Replacing residues in a minibinder for a tripeptide aminopeptidase

The target is a tripeptide aminopeptidase from Campylobacter sp.

Target sequence: MDIVERFLRYTKINTTTNREAGAAGVMPSNPTEHDLAKLIESELKELGLQNIKRRENAITTAVLPSNSAKKLPSVAFFAHLDTSAEQKNDTKAQIVRYEGGDVTLNKELGIVLKLSEFPELANYVGDDLIVTDGTSLLGADDKAAIAAIVNAAQFFIQNPQIKHGDVTFGFLPDSLLITSETTSSSLTAPAC

Starting binder: SSIYFEIYAVFYEKGGKKYILLKLTAYTDGKATTYTFEFDVDDDDDDDDVARFIASIVPSSSS

Co-folded model of the target and the binder:
Amino acid sequence: MDIVERFLRYTKINTTTNREAGAAGVMPSNPTEHDLAKLIESELKELGLQNIKRRENAITTAVLPSNSAKKLPSVAFFAHLDTSAEQKNDTKAQIVRYEGGDVTLNKELGIVLKLSEFPELANYVGDDLIVTDGTSLLGADDKAAIAAIVNAAQFFIQNPQIKHGDVTFGFLPDSLLITSETTSSSLTAPAC
Amino acid sequence: SSIYFEIYAVFYEKGGKKYILLKLTAYTDGKATTYTFEFDVDDDDDDDDVARFIASIVPSSSS
């Protein structure tokens, strides 16, 4: 299954963050985040992953075990299950005139194209950039990230000649309500 | 040692073609470094490029 097909499947499940429930300490703030977590679990099982843990609070992790005789570093990839409460509508494209500096792609998720981190942006000064903020088929950045890491798991499984250490995939509810530090504290990795 | 990534991505259209903008933040020893890449995903030949990129940042011993 390709990355676009995975993304399209995930967009059919509305996982809009419920700010009131989250403020009251309910996790997942939207019960449909369980439905997305179950879909992800089923896809990872279909790929042959066996080390999948979907918790009562919807925090879901999967481990692709090392396939290397040499000890290689462990790696973890995290994405969130929820979408912005303000993104449920039909915004398809945003046109941003690039005049230099950083570009905000999604204010609610804090996704920023930083010139220091993406120096190719300098080649687009004076151009219009077309982005979507995830309110429709295109630009749902949390579900696009989920699709990317599920597809990476598929790629590693299909290419066993690529030797790796343990690769962990994490899917986190309600990260849009909390700081990145709080999101990190919901998982045992990282140690910091 | 462990390395972990937070991944955000945006699908968007430009000139009738679909793209994914991938933002990865790597956390190593309390330091965070962010990388951003753009991939064309509308072409069938290119639909593995995101997965190949993610695989390439995982430490490997393939030869």
């Amino acid at each position: 299954m390709d990355i676009v097909e995975r993304f399209l499947r995930y967009t059919k499940i509305n996982t809009t963050t419920n700010r009131e429930a989250g403020a009251a300490g309910v996790m997942p703030s939207n019960p449909t985040e369980h439905d997305l977590a179950k879909l992800i679990e089923s896809e990872l099982k279909e790929l042959g992953l066996q080390n999948i843990k979907r918790r009562e609070n919807a925090i879901t992790t999967a481990v692709l075990p090392s396939n290397s005789a040499k000890k290689l570093p462990s790696v973890a990839f995290f994405a969130h299950l929820d979408t912005s409460a303000e993104q449920k509508n039909d915004t398809k494209a945003q046109i941003v005139r690039y005049e230099g500096g950083d570009v905000t792609l999604n204010k609610e998720l804090g996704i920023v194209l930083k010139l220091s981190e993406f120096p190719e942006l300098a080649n687009y000064v004076g151009d219009d950039l077309i982005v979507t903020d995830g309110t429709s088929l295109l630009g749902a950045d949390d579900k696009a990230a989920i699709a990317a890491i599920v597809n990476a798991a598929q790629f590693f499984i299909q290419n066993p000649q690529i030797k790796h250490g343990d690769v962990t995939f994490g899917f986190l509810p309600d990260s849009l309500l909390i700081t990145s530090e709080t999101t990190s504290s919901s998982l045992t990795a990282p140690a910091c | 040692s462990s390395i972990y990534f937070e991944i955000y991505a945006v699908f968007y259209e430009k000139g009738g073609k679909k793209y994914i903008l991938l933002k990865l933040t790597a956390y190593t020893d309390g330091k965070a470094t962010t990388y951003t890449f753009e991939f064309d995903v509308d072409d069938d030949d290119d639909d593995d490029d995101v997965a190949r990129f993610i695989a390439s940042i995982v430490p490997s011993s393939s030869s």

The structures here are all computed, so every effect on binding is a prediction rather than a measurement.

Step 1. What does F11I+L24K+D47A do to the starting binder, our first template? Its F11 rests against target V4, F7 and A144, L24 has no steady contact, and helix residue D47 sits by the target's like-charged D2.

Result: The variant ranks worse and cannot be placed reliably on the target. With three replacements and no dependable structure, the cause stays open.

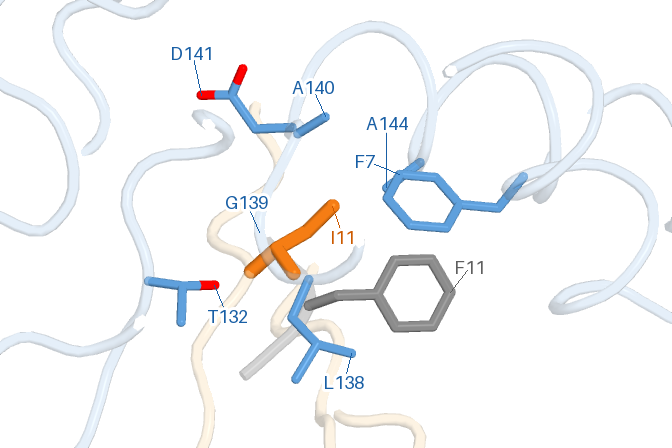
F11I overlaid on the template's pose near target F7, L138 and A144, with the old side chain gray, the new one orange and the target blue. These views use one predicted model apiece and draw its polar contacts as dashes; only those that persist from model to model count as bonds in the text.

Step 2. How does I7V fare? I7, in the binder's first strand, touches target F77, A145 and I149 and pairs its backbone with F78.

Result: It ranks better and becomes the template. Valine keeps all those contacts while the pose shifts, so being one carbon smaller may let the strand settle more comfortably.

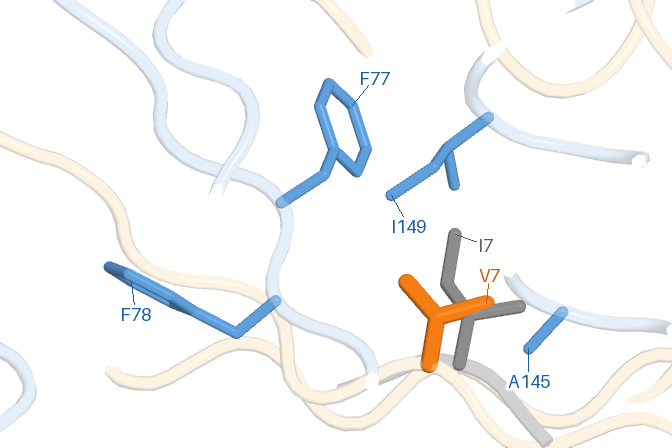
I7V among target F77, F78, A145 and I149.

Step 3. What about E6D+G15D? The binder's E6 only grazes target F78 and L187, and loop residue G15 has no regular partner.

Result: The ranking is about level, and the template stays. D6 still brushes F78 and D15 finds no partner, so little changes at the interface.

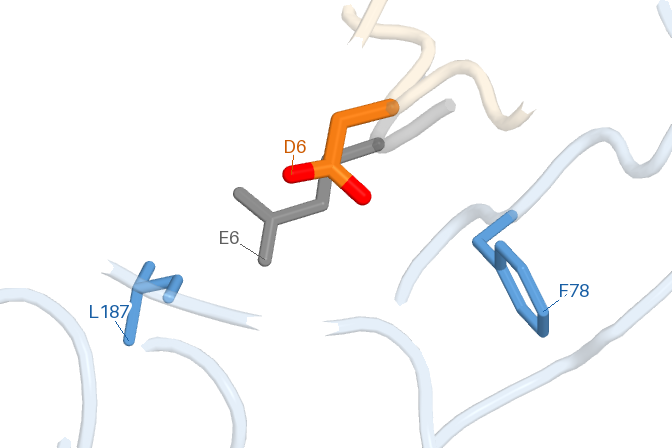
E6D beside target F78 and L187.

Step 4. And E6V+S63T, which pairs that lightly engaged E6 with the binder's free last residue?

Result: Again the score hardly moves, and neither replacement is kept. V6 just reaches target F78, suggesting that position 6 needs no charge. Binder V10 gains target L138 while D47 leaves D2.

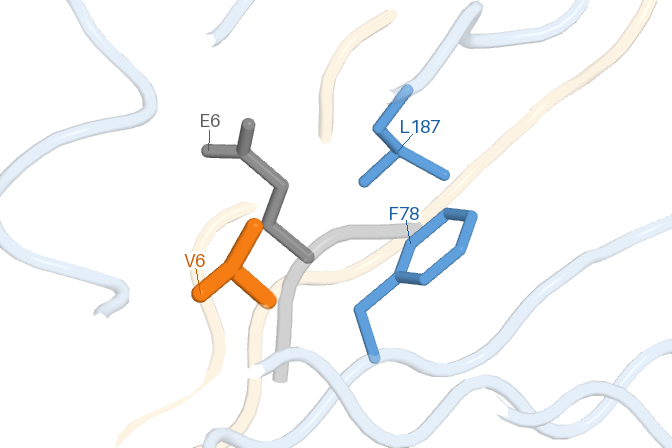
E6V next to target F78 and L187.

Step 5. What comes of I3T+K14R+S62Y? The binder's I3 pairs its backbone with target S74 and A76, while K14 and S62 make no lasting contact.

Result: The variant roughly ties with the template, which stands. In a shifted pose, R14 forms a salt bridge with target D127 and Y62 lies on Q161 and I162, but T3 keeps only the A76 pairing. Added contacts need not add up to an advantage.

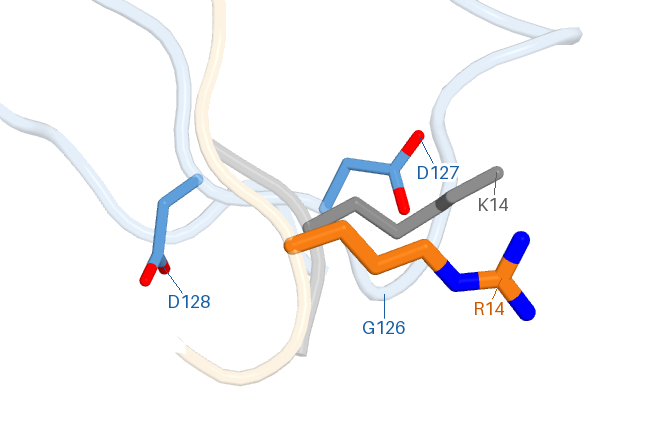
K14R near target G126, D127 and D128, with the old binder overlaid on the new pose.

Step 6. How about E13H+L24E? The binder's E13 has no steady partner, and L24, in the second strand, now leans on target F77.

Result: This pair is far inferior by the score and yields no trustworthy pose. A carboxylate would plausibly suit the greasy F77 surface poorly, though H13 may contribute.

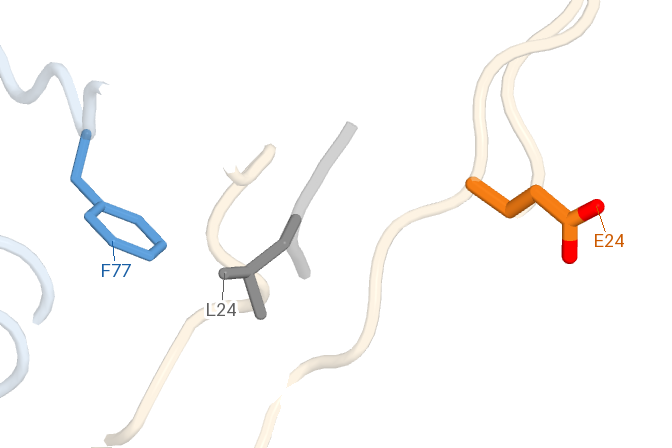
L24E by target F77, overlaid on the template's pose.

Step 7. What happens with I3T+Y8F+F11D? In the binder's first strand, I3 pairs with target S74 and A76, Y8 touches H80, and F11 covers I3, V4, F7 and A144 of the target.

Result: The trio ranks far better and is the new template. The pose shifts, and D11 hydrogen-bonds to target S136 and the backbone of L137 through A140. T3 keeps both pairings, F8 meets D141, and binder A9 gains A140 and a backbone hydrogen bond to D142. A carboxylate suits a loop's backbone NH groups, making D11 the likeliest contributor, although it is not isolated.

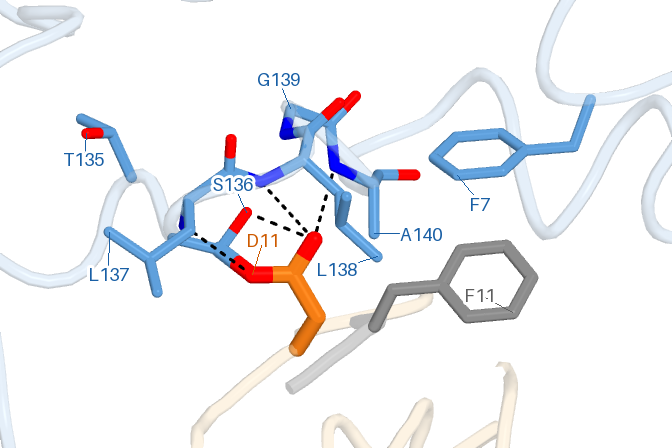
F11D with target F7 and the stretch from T135 to A140.

Step 8. Where does F8D+D11F+S60I lead? The binder's F8 lies on target D141, D11 holds the S136 to A140 loop, and S60 hydrogen-bonds to the K163 backbone.

Result: It ranks far worse. F11 returns to target V4, F7 and A144 without the loop bonds, D8 approaches the like-charged D142, and I60 trades its hydrogen bond for contact with I162. Any of these could cost something.

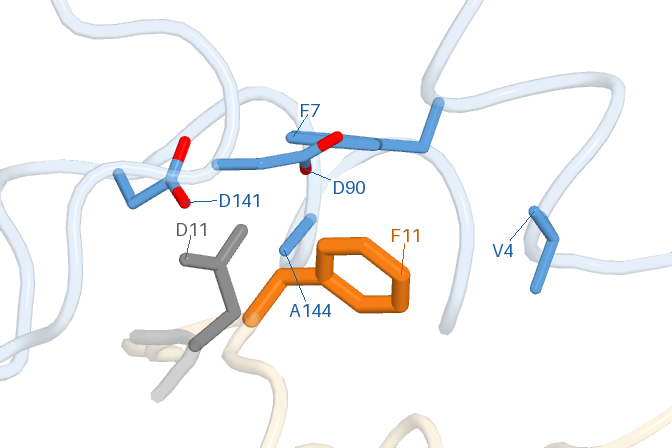
D11F near target V4, F7, D141 and A144, with the old binder overlaid on the new pose.

Step 9. What does E6P do alone? E6, in the binder's first strand, currently touches target L187.

Result: By the score, proline is far inferior. It still touches L187, but the pose moves. Since aspartate and valine were tolerated earlier, the trouble is probably the backbone: proline lacks an amide hydrogen and fits badly within a sheet.

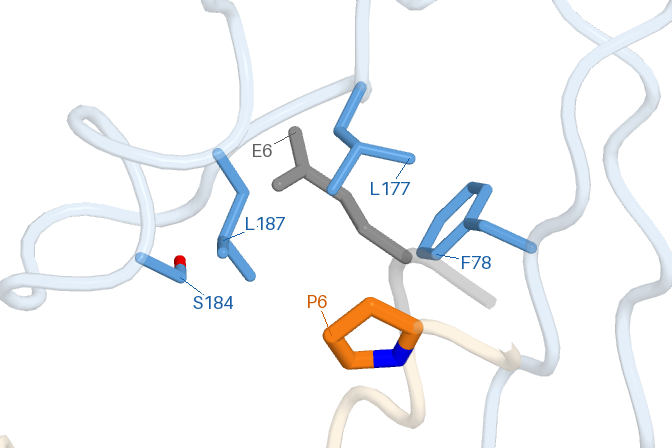
E6P amid target F78, L177, S184 and L187.

Step 10. How does F8N compare, given that the binder's F8 rests on target D141?

Result: There is no clear difference, so F8 stays. N8 only skims target H80, D141, D142 and A145, while binder Y12 gains a hydrogen bond to Y124. An aromatic ring seems dispensable at position 8.

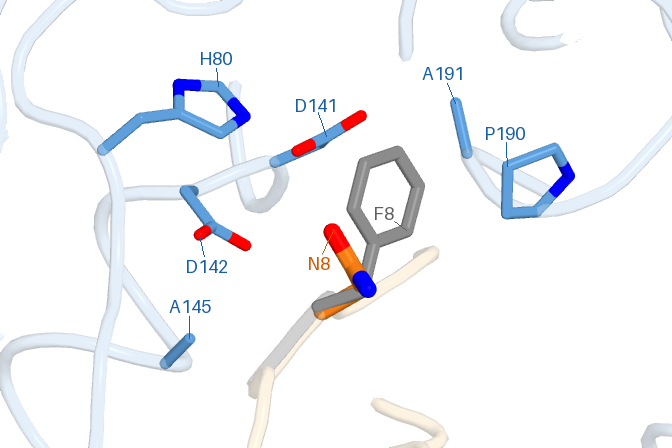
N8 of the F8N variant near target H80, D141, D142 and A145.

Step 11. What follows from K14R+K23E? The binder's K14 touches target Y124 and L129 and forms a salt bridge with D127. K23 forms another with E117 and touches F118.

Result: The pair is superior by the score, and both enter the template. Neither new residue holds a steady target contact, so the contacts do not explain the gain. Those salt bridges appear unnecessary.

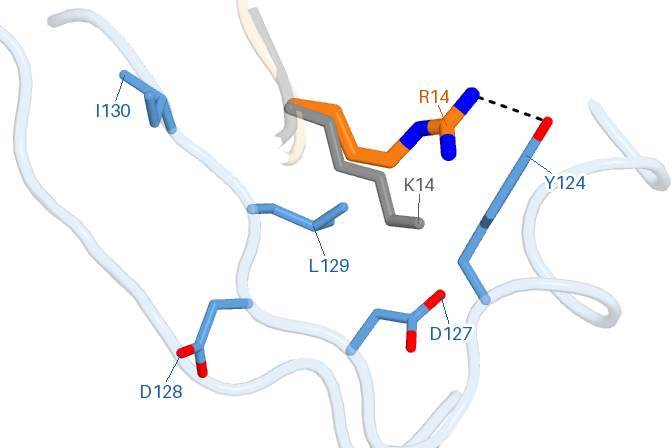
K14R near target Y124, D127 and L129.

Step 12. What of G30K+A51I+P59N? The binder's G30 is in a free loop, helix residue A51 touches target F155, and P59 sits on P73 and V75.

Result: The combination ranks far worse. K30 touches nothing steadily, I51 spreads onto target N151 and A152, and N59 leaves the proline's patch. Binder V7 and L24 both lose F77, so the bulkier I51 may be propping the core away, or the lost proline may loosen it.

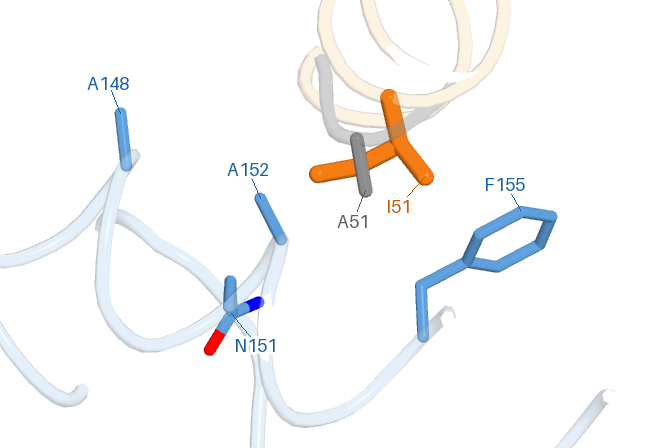
A51I facing target A148, N151, A152 and F155.

Step 13. What is the effect of F8E+T36I? The binder's F8 now contacts target H80, and third-strand T36 has no stable partner.

Result: The score puts this far below the template. E8 hydrogen-bonds to H80 but nears the acidic D142, and I36 stays off the target. As the pose shifts, binder D11 loses S136 and approaches D141, which may weaken its hold on the loop.

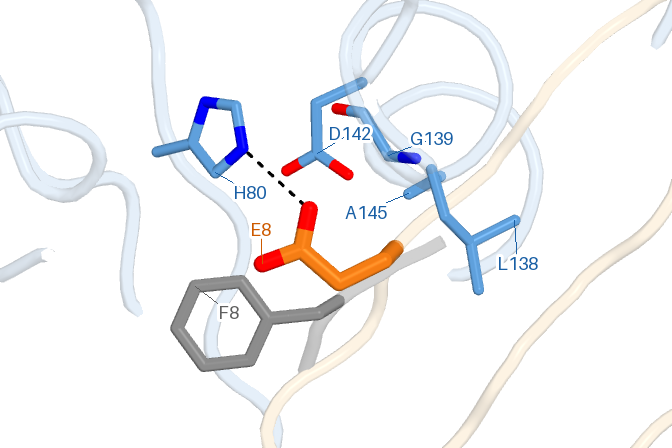
F8E near target H80, L138, G139 and D142.

Step 14. And F8E+I54F? The binder's F8 is against target H80, and helix residue I54 touches F77, A148 and A152.

Result: This version ranks better and takes over as the template. F54 keeps those contacts and adds I149, plausibly filling the hydrophobic surface more fully. E8 bonds to H80 despite the nearby D141 and D142. Because F8E also appears in step 13, its partner replacement seems to matter, and E8 itself earns no clear credit.

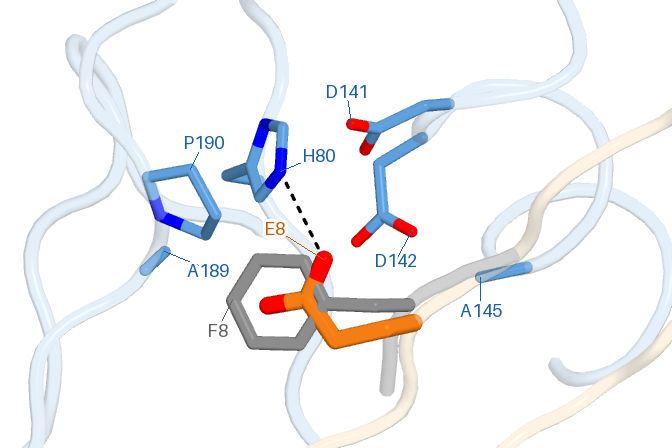
F8E with target H80, D141, D142 and A145.

Step 15. What does S62Y do by itself? S62, in the binder's tail, has no regular target contact.

Result: It ranks far worse. Y62 finds no partner either, yet the pose shifts and binder D11 loses its bond to target G139. The same replacement was tolerated with others in step 5, and local contacts do not explain the drop.

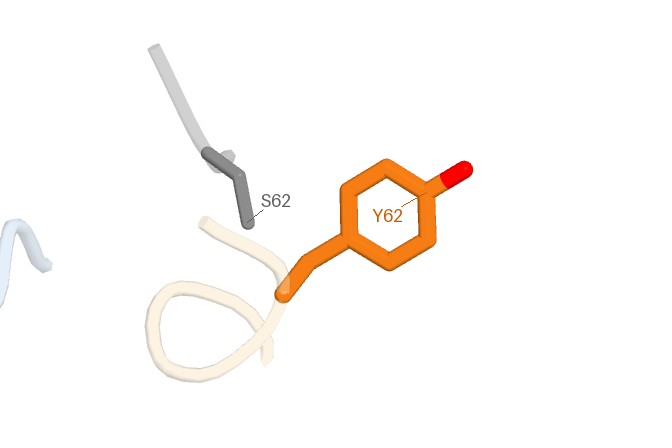
S62Y with the old binder overlaid on the new pose, and no target residue close enough to draw.

Step 16. How does L24Y+Y27L turn out? In the binder's second strand, L24 touches target F77 and Y27 has no steady contact.

Result: Far inferior by the score, the variant has no reliable pose. Lysine, glutamate and tyrosine at 24 have each accompanied this outcome, hinting that leucine's size and hydrophobicity matter, though none was tried alone.

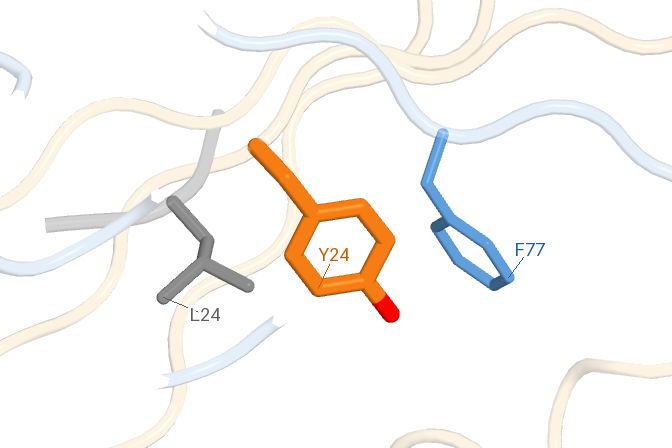
L24Y beside target F77.

Step 17. What about D11F+S62Y? The binder's D11 bonds to target S136 and the L137 to A140 backbone, while S62 is free.

Result: The pair ranks far worse. F11 swaps the loop for target I3, V4, F7 and A144, binder E8 loses H80, and Y62 grazes Q161 and K163. This fits an important role for D11, but S62Y alone already causes a large drop.

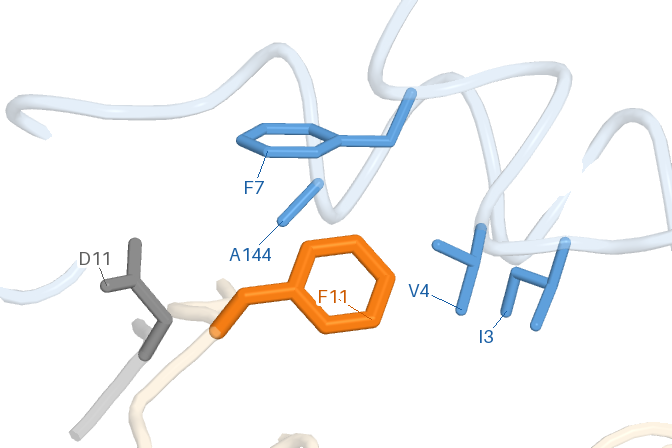
D11F near target I3, V4, F7 and A144, with the old binder overlaid on the new pose.

The best design is the template from step 14, carrying I3T+I7V+F8E+F11D+K14R+K23E+I54F, where position 8 began as tyrosine. It ranks far better than the start, and its modelled interface is confident.

Final binder: SSTYFEVEAVDYERGGKKYILLELTAYTDGKATTYTFEFDVDDDDDDDDVARFFASIVPSSSS

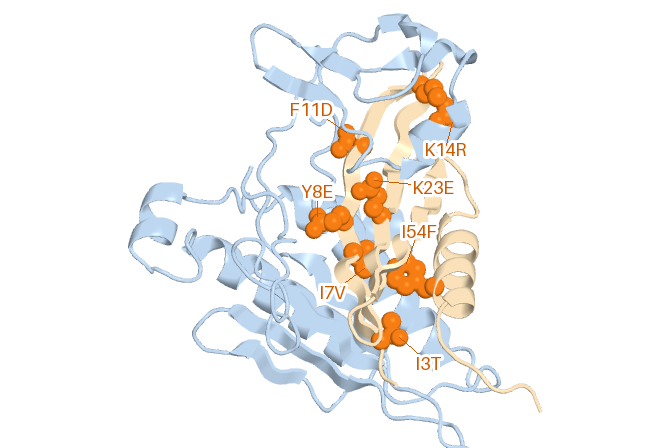
The whole final complex, with the target pale blue, the binder pale orange and side chains that differ from the start as orange spheres.

The predictions favor a binder whose first strand pairs with target S74, A76 and F78 through positions 3, 5 and 7, with no proline at 6. Around target F77 they favor hydrophobic side chains of fitting size: phenylalanine at 5, valine over isoleucine at 7, leucine at 24 and probably phenylalanine at 54. Binder A51, A55, V58 and P59 extend that surface across target F155, F156, V75 and P73.

The main polar anchor appears to be aspartate at binder position 11, holding the target's S136 to A140 loop. Position 8 accepts several kinds of side chain, though acids there give mixed results, and salt bridges from 14 and 23 look optional. The models argue against tyrosine at 62 in this design and, less certainly because these came with other replacements, against phenylalanine at 11, charge or extra bulk at 24, and enlarging A51 while giving up P59.